The target is a DUF4272 domain-containing protein from the Terrabacteria group.

Target sequence: MIASTQTRLKQHGLEVESLPEVEEIFPIQFREPIELARRTLALHALLGVIFHPQPKEVSEWLSAENFLHELTDRERWAFSITELPEEEMLWKQAAMQTNLLTWRAESLYVLLWASGEISSLLGPDERMEGSLIAECLPALGEPVQPFIQKAEMRPRREILAELHYYFVLNHIAEEIYEQSGESIDGLEPMVVGERLYALHWIACAGQSKWDADEE

Starting nanobody, numbered sequentially along the chain: QVQLVETGGGLVQAGGSLRLSCVASGGESIIFGMGWFRQAPGKERDFVAGILEENIKTYYQDSVKGRFTISRDNAKNTVYLQMNSLKPEDTAVYYCKADVGGSSRDSDVFDVWGRGTLVTVSS

Predicted structure:
């Protein structure tokens, strides 16, 4: 997988002669497929409360599915707008649509890929689009159990290859920015960062907890 | 650091008008939206009106719709609340609020509040 990462970095004009193995970088411990499915649904619901015209319906859906306990404290903060008077709720929701939490769409995209729902990932030079994932997720108000019960994970080797690539890419992009203030052409730091975040969470369960802010 | 200063409060008779101003200054933080809240004695702080930075869309509590208008002057970094047809129940301290991003991280959005300006509506 070092050779694969080197080849993909060349597509961005980056030459790297020596890289550690992924197992030398990370203490590998994979999450179970059911954990991926539950996290995927939580992110689906989070983006739902941010973008759905009737955000209270998203909260009601999660309650009806007994799914509220899957939300992190940050996600519960986002859902707290559904407890406000309607006009204040809509004002806060609209403000949230420009918030950095919306970038979780890229993490959701990786989780769906890792679950086998999506066959291939776009390059880090392309943002995911809702059309890529819409058919993979339960519609608002649909039961979540079929999605959870069919939980799968693609081969661990494939997930580790992406983790290695995104880690190295992110590290190099950060070094270039720190040294020169420049970015790698065509790369969006938030896309790279959010995909890496999800990959790390999947493969490094002993080191990672979703929305653990350390401080 | 963003600071908010409200002006324009005072004493007015029922049926009268006031215009509140809120000037935002300081910092390089991104302001996502601005709004007005009010707190009557012994009550919780209550939403009055909100405006978004990007699309100038406005939001109003039902009790003030048609009487109050929130507006924005981006050149002066100022948000206004035009209050018409004032009623004694509009008596409160009015607070300006901004939703502020401190950095590009998704956990850095927080509220900044002004000191408040008193509006008293006599019958």
């Amino acid at each position: 997988m070092i050779a694969s990462t080197q080849t993909r970095l060349k597509q961005h004009g980056l030459e790297v002669e020596s890289l550690p193995e992924v197992e030398e970088i990370f203490p590998i411990q994979f999450r179970e497929p059911i954990e991926l499915a539950r996290r995927t649904l939580a992110l689906h619901a989070l983006l739902g409360v941010i973008f759905h015209p009737q955000p209270k319906e998203v909260s009601e859906w999660l309650s009806a599915e007994n799914f509220l306990h899957e939300l992190t404290d940050r996600e519960r903060w986002a859902f707290s707008i559904t407890e406000l008077p309607e006009e204040e709720m809509l004002w806060k929701q609209a403000a949230m649509q420009t918030n950095l939490l919306t970038w979780r769409a890229e993490s959701l995209y990786v989780l769906l890929w890792a679950s086998g729902e999506i066959s291939s990932l776009l390059g880090p030079d392309e943002r995911m689009e809702g059309s890529l994932i819409a058919e993979c997720l339960p519609a608002l108000g649909e039961p979540v159990q079929p999605f959870i019960q069919k939980a799968e994970m693609r081969p661990r080797r494939e997930i580790l290859a992406e983790l290695h690539y995104y880690f190295v890419l992110n590290h190099i992009a950060e070094e270039i920015y720190e040294q020169s203030g420049e970015s790698i052409d065509g790369l969006e730091p938030m896309v790279v960062g959010e995909r890496l975040y999800a990959l790390h969470w999947i493969a490094c369960a002993g080191q990672s907890k979703w929305d653990a802010d350390e401080e | 650091q963003v600071q908010l200063v409200e002006t324009g409060g005072g004493l007015v008779q029922a049926g009268g008008s006031l215009r509140l101003s809120c000037v935002a200054s300081g910092g390089e933080s991104i302001i996502f939206g601005m709004g007005w809240f009010r707190q009557a004695p012994g009550k919780e702080r209550d939403f009055v009106a909100g405006i978004l930075e990007e699309n100038i869309k406005t939001y109003y509590q039902d009790s003030v719709k048609g009487r109050f208008t929130i507006s924005r002057d981006n050149a002066k970094n100022t948000v206004y609340l035009q209050m018409n047809s004032l009623k004694p129940e509009d008596t409160a301290v009015y607070y300006c609020k901004a939703d502020v991003g401190g950095s590009s991280r998704d956990s850095d959005v927080f509220d900044v509040w002004g000191r408040g300006t008193l509006v008293t509506v006599s019958s």

All structures and binding outcomes here come from computation, and none has been measured.

The first design makes two swaps in the binder, M34I and G50W, and is predicted to lose much of its affinity. In the starting nanobody, M34 in CDR1 and G50 in CDR2 each just graze the target's W91. The variant cannot be placed reliably, perhaps because an indole at position 50 crowds that tryptophan. The starting design remains the current lead.

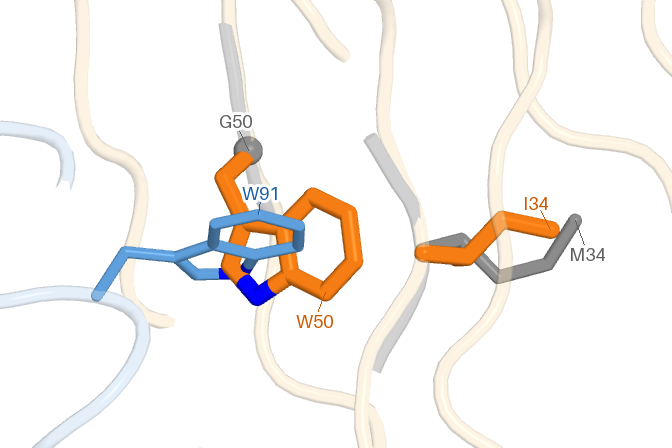
G50W and M34I beside the target's W91, with old side chains in gray, new ones in orange and target residues in blue. These views use one predicted model apiece and draw its polar contacts as dashes; only those that persist from model to model count as bonds in the text.

With M34T and S107R, affinity is estimated to be far higher than that of the current lead. T34 brushes the target's W91 as the methionine did. In CDR3, where serine hardly reached the target's R74, arginine packs against its E194 and Y197 and forms a salt bridge with E194, despite the like charge of target R104 nearby. That pairing is a plausible source of the gain, though the swaps are not tested separately. Both are carried forward.

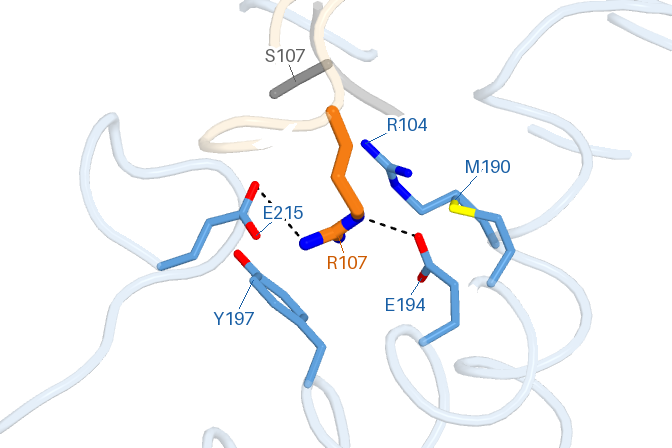
S107R among target residues R104, M190, E194 and Y197.

For the design combining Y59F and R107W, predicted affinity falls relative to the current lead. F59 in CDR2 keeps the tyrosine's packing on target L90 and W91 and adds A94. W107 lies against the target's R74 and L101, giving up E194 and Y197, so the missing salt bridge seems the likelier cost.

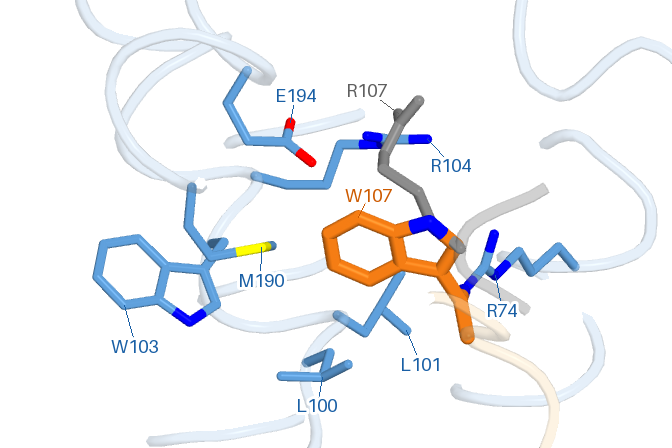
R107W with target residues R74, L101, R104 and E194.

Introduced together, G33P, Y59L and D106A are predicted to impair binding severely. Binder G33 and D106 had only glancing contacts, with target W91 and E215 respectively, while Y59 rested on L90 and W91. No dependable complex emerges. Proline may strain CDR1, and leucine may be a poor substitute for a flat ring.

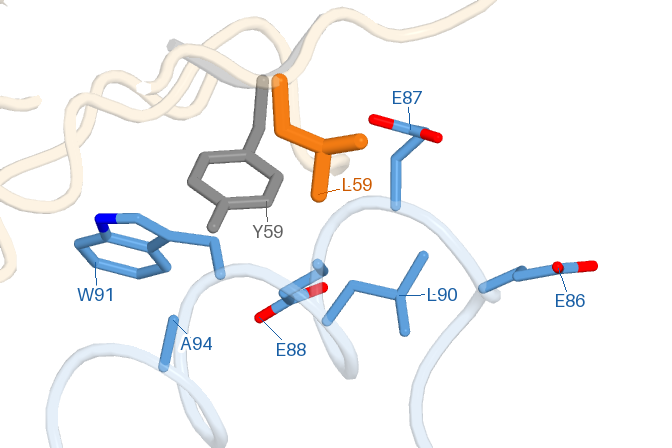
Y59L near target residues E87, L90, W91 and A94.

The design carrying R107M, D108W and V109F loses a great deal of computed affinity. Two salt bridges disappear, from binder R107 to target E194 and from binder D108 to target R74. All three new side chains find target surface: M107 on R74, L100 and L101, W108 on D73 and R74, and F109 on M96 in place of L101. Hydrophobic packing apparently does not repay the lost charge pairs.

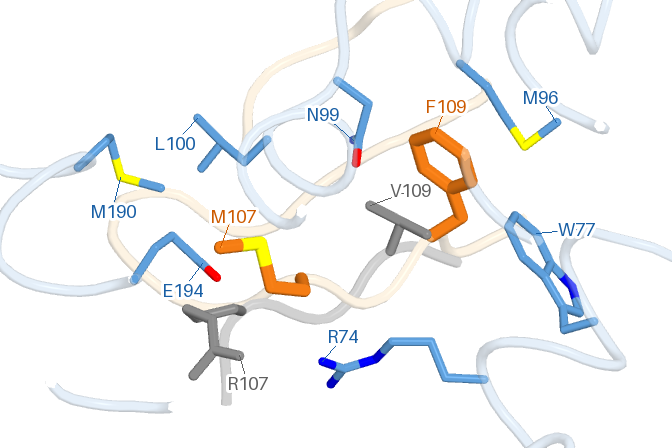
R107M and V109F with target residues R74, W77, M96, N99 and E194.

With D106Y and F110M, affinity is estimated to be lower than the current lead's. Binder position 106 trades a faint contact with target E215 for one with L100, and position 110 loses its light touch on target W77. The binder's D108 also ends up near the target's E214, a possible repulsion, but these marginal changes explain little.

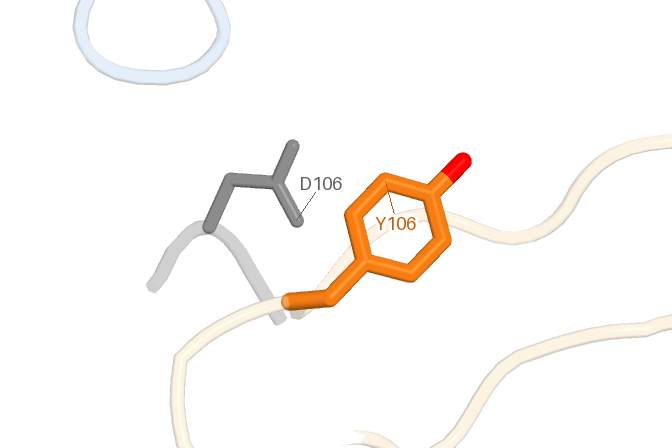
The D106Y swap, with no target residue close enough to be drawn.

For Y59N, S104Y and R105N together, modelled affinity falls steeply. Binder S104 and R105 had no stable hold on the target, so the only established packing at stake is that of Y59 on target L90 and W91. A small polar asparagine would probably cover that patch poorly, although the variant's placement is too uncertain to confirm it.

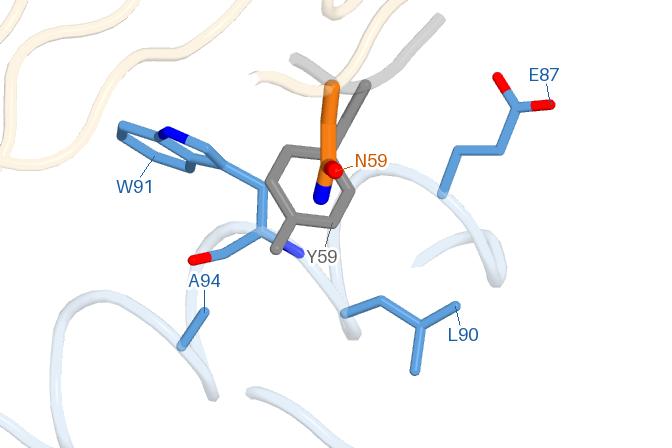
Y59N beside target residues E87, L90, W91 and A94.

Putting G50K, I51L and D106Y into the current lead greatly impairs predicted binding, and leaves no trustworthy arrangement of the two chains. In the lead, binder G50 sits at the edge of target W91 and I51 makes a backbone hydrogen bond to it, while D106 is peripheral. A long, charged lysine could disrupt this close approach of CDR2.

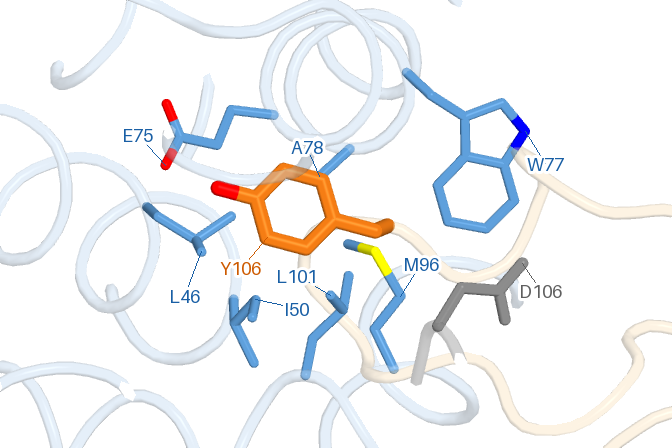
D106Y overlaid on the earlier pose, with target residues including E75, W77, M96 and L101.

The G101M and R107Y design is predicted to lose affinity. M101 turns a slight contact with target L100 into packing, and Y107 lies against target R74, L100, L101 and R104. However, the salt bridge to E194 becomes a neutral hydrogen bond, and binder F32 comes off target T98 and N99. Either loss might outweigh the added surface.

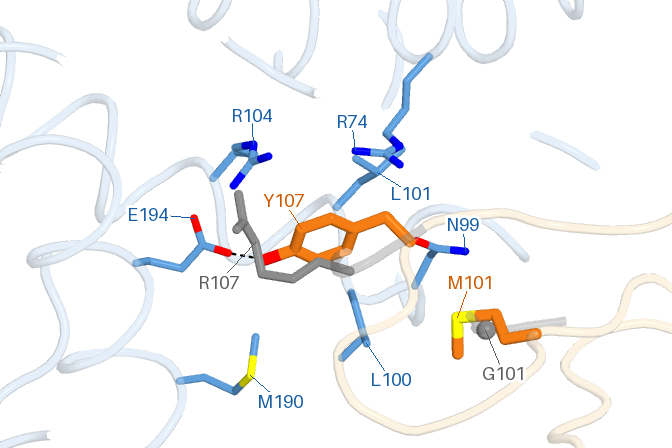
R107Y and G101M with target residues R74, L100, L101, R104 and E194.

With E54L and D106K, the estimated affinity is below that of the current lead. L54 packs on target T98 just as the glutamate did, and K106 skims target L100 instead of E215. Elsewhere, binder R105 gains target E174 while binder K97 leaves W91. The contacts offer no clear reason for the decline.

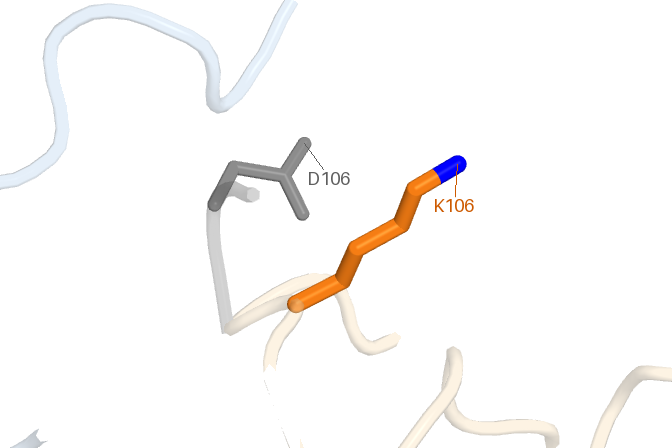
The D106K swap, with no target residue near enough to appear.

For the L52Y and V109L design, predicted affinity drops sharply. Y52 retains the leucine's contacts with target A94 and A95 and hydrogen-bonds to T98, but binder E54 loses T98 and binder F32 loses N99. L109 keeps only target W77, where valine also met N99 and L101. Larger side chains seem to unsettle an already close fit.

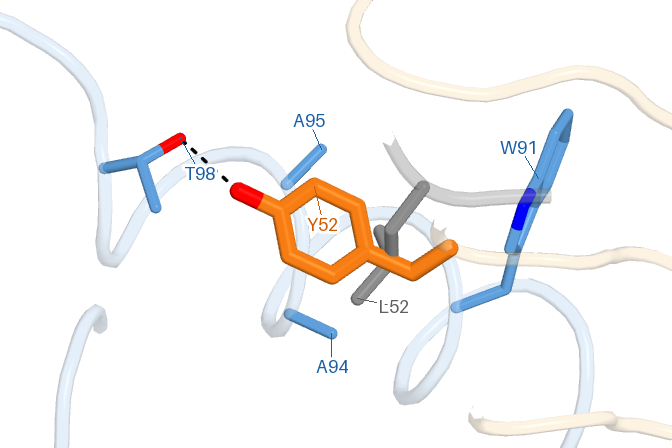
L52Y against target residues W91, A94, A95 and T98.

When introduced into the binder, G33A and L52I improve predicted binding. Glycine scarcely met target W91, whereas A33 packs on both W91 and A95. I52 holds target A94 and A95 and now reaches W91 too, and binder Y59 picks up A94. Small changes in nonpolar shape appear to fill the space along this helix, though neither swap can be credited alone. This design becomes the current lead.

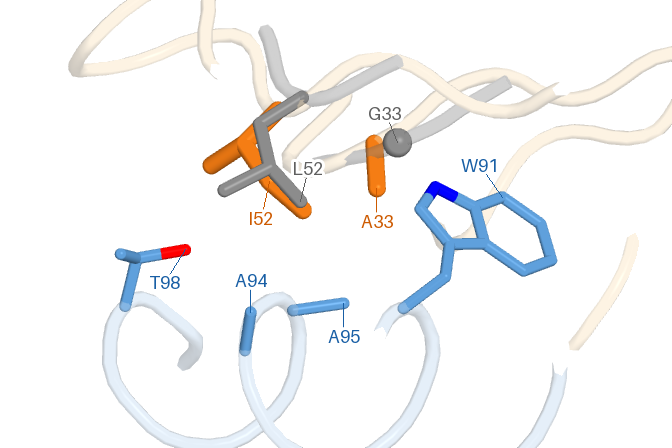
L52I and G33A with target residues W91, A94, A95 and T98.

The design with Y59M, R105S and D108M suffers a large loss of modelled affinity. M59 keeps target L90 and W91 but not A94. S105 gives up the arginine's salt bridge to target E174 and hydrogen bond to N170, and M108 finds no lasting partner. The binder shifts and its F32 leaves target T98, N99 and L100, so the damage is probably shared across the loops.

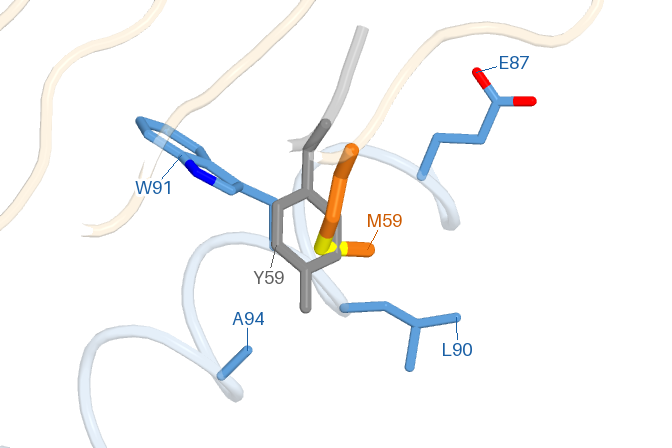
Y59M with target residues E87, L90, W91 and A94.

With I30L, D99L and S104P, affinity is estimated to exceed the current lead's. Binder D99 lay against target A95, while L99 packs on W77, W91 and K92, and leucine plausibly suits two indole rings better than a carboxylate does. P104 settles on target L100 and M190, where serine only brushed M190. Position 30 makes no consistent contact before or after. All three swaps pass into the new current lead, their separate contributions unresolved.

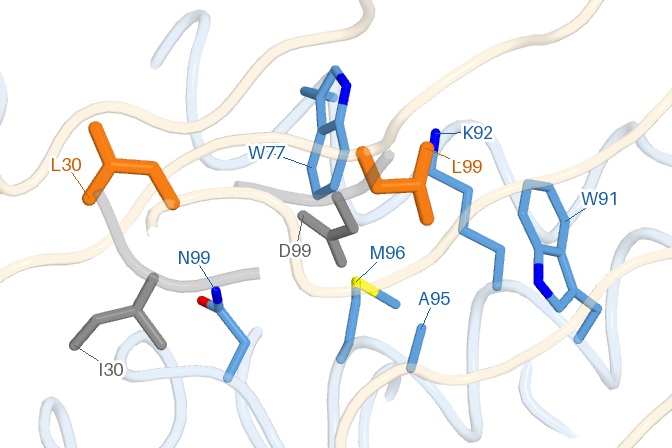
D99L and I30L, with target residues W77, W91, K92 and A95.

For G50A with Y59H, computed affinity falls far below that of the current lead. A50 now packs on target W91, but the neighbouring binder I51 loses its backbone hydrogen bond to that residue. H59 holds only W91, releasing target L90 and A94, and binder L99 slips off W77. Even a methyl at position 50 may be too much, though the smaller ring at 59 could equally be responsible.

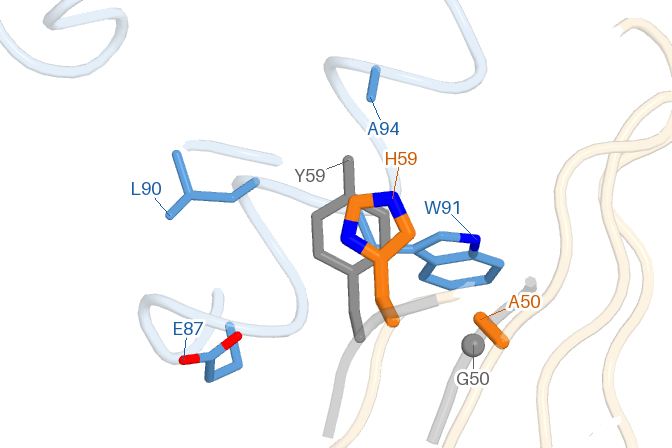
Y59H and G50A beside target residues E87, L90, W91 and A94.

Introducing I51P and S103L is expected to weaken binding drastically, and no well-defined complex results. Binder S103 had only a passing contact with target L100, but I51 supplied the backbone hydrogen bond to W91. Proline lacks an amide hydrogen and constrains the main chain, so it may distort the strand that makes this bond.

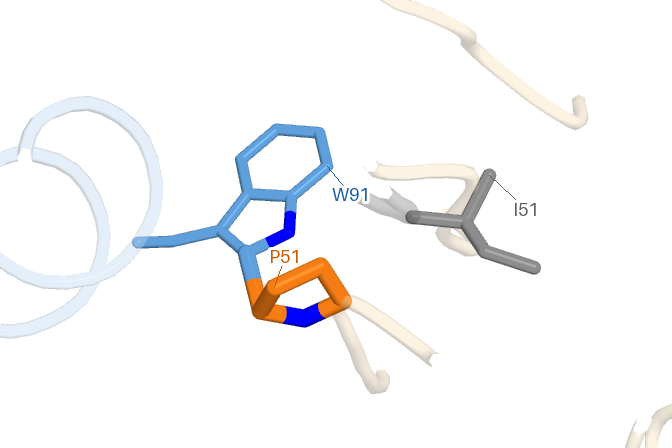
I51P next to the target's W91.

The F32N, G50Y and D108T design is predicted to lose affinity heavily. It removes the binder's F32 ring from target W77, A95 and N99, takes away the charge that paired D108 with target R74, and puts bulk beside W91. Any of these could matter, and without a credible pose they cannot be told apart.

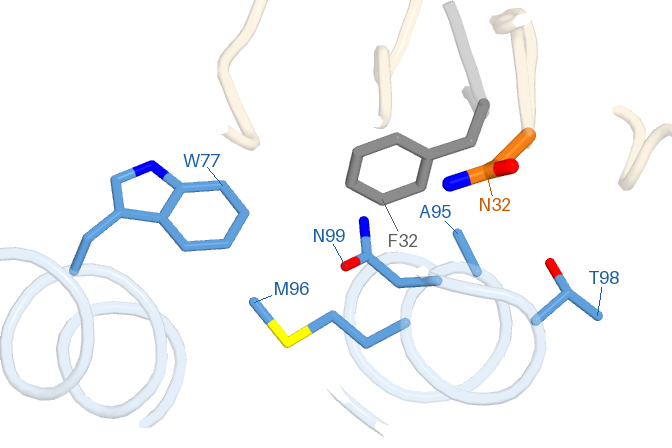
F32N among target residues W77, A95, M96 and N99.

With Y59M and F110I, affinity is estimated to be lower than that of the current lead. M59 again keeps target L90 and W91 while losing A94, and I110 drops the phenylalanine's faint contact with target W77. Binder F32 and L99 also leave W77, and I51 loses its hydrogen bond to W91. New framework contacts with target E87 apparently do not compensate.

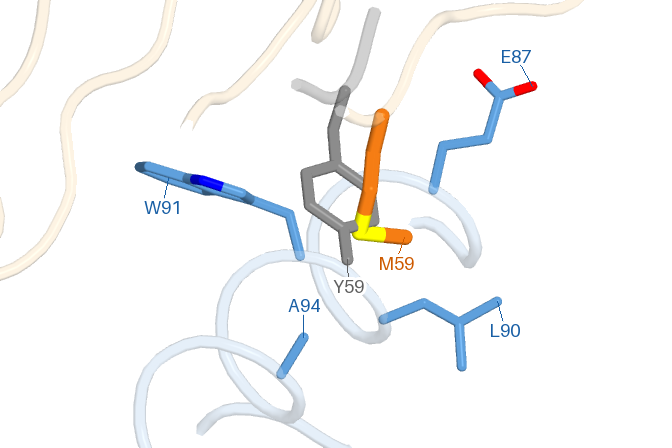
Y59M near target residues E87, L90, W91 and A94.

The best design overall carries I30L, G33A, M34T, L52I, D99L, S104P and S107R, and is predicted to bind far better than the starting nanobody, with a confidently modelled interface.

Final sequence: QVQLVETGGGLVQAGGSLRLSCVASGGESLIFATGWFRQAPGKERDFVAGIIEENIKTYYQDSVKGRFTISRDNAKNTVYLQMNSLKPEDTAVYYCKALVGGSPRDRDVFDVWGRGTLVTVSS

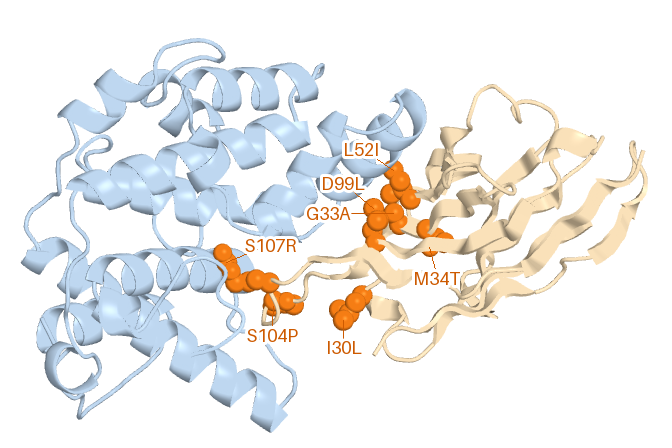
The whole final complex, with the target in pale blue, the binder in pale orange and side chains that differ from the start as orange spheres.

The predictions favor a binder that fits closely around the target's W91 and the helix bearing it. Binder F37, F47 and Y59 supply aromatic surfaces, A33 and I52 add compact nonpolar packing, and I51 contributes a backbone hydrogen bond. Hydrophobic F32, L99 and V109 extend that surface to the target's W77, and P104 covers its L100 and M190. Where the target turns charged, the predictions prefer complementary charges in CDR3: arginine at 107 for target E194, and aspartate at 108 for target R74.

They also suggest what to avoid, with the caution that every swap was tested alongside others. All designs that give binder position 50 a side chain, replace I51 or Y59, or exchange R107 for an uncharged residue fare worse, as do those with larger residues at 109 or a tyrosine at 52. In these models, the target is best served by modest nonpolar side chains around its two tryptophans, with the CDR2 backbone bond and the CDR3 salt bridges left intact.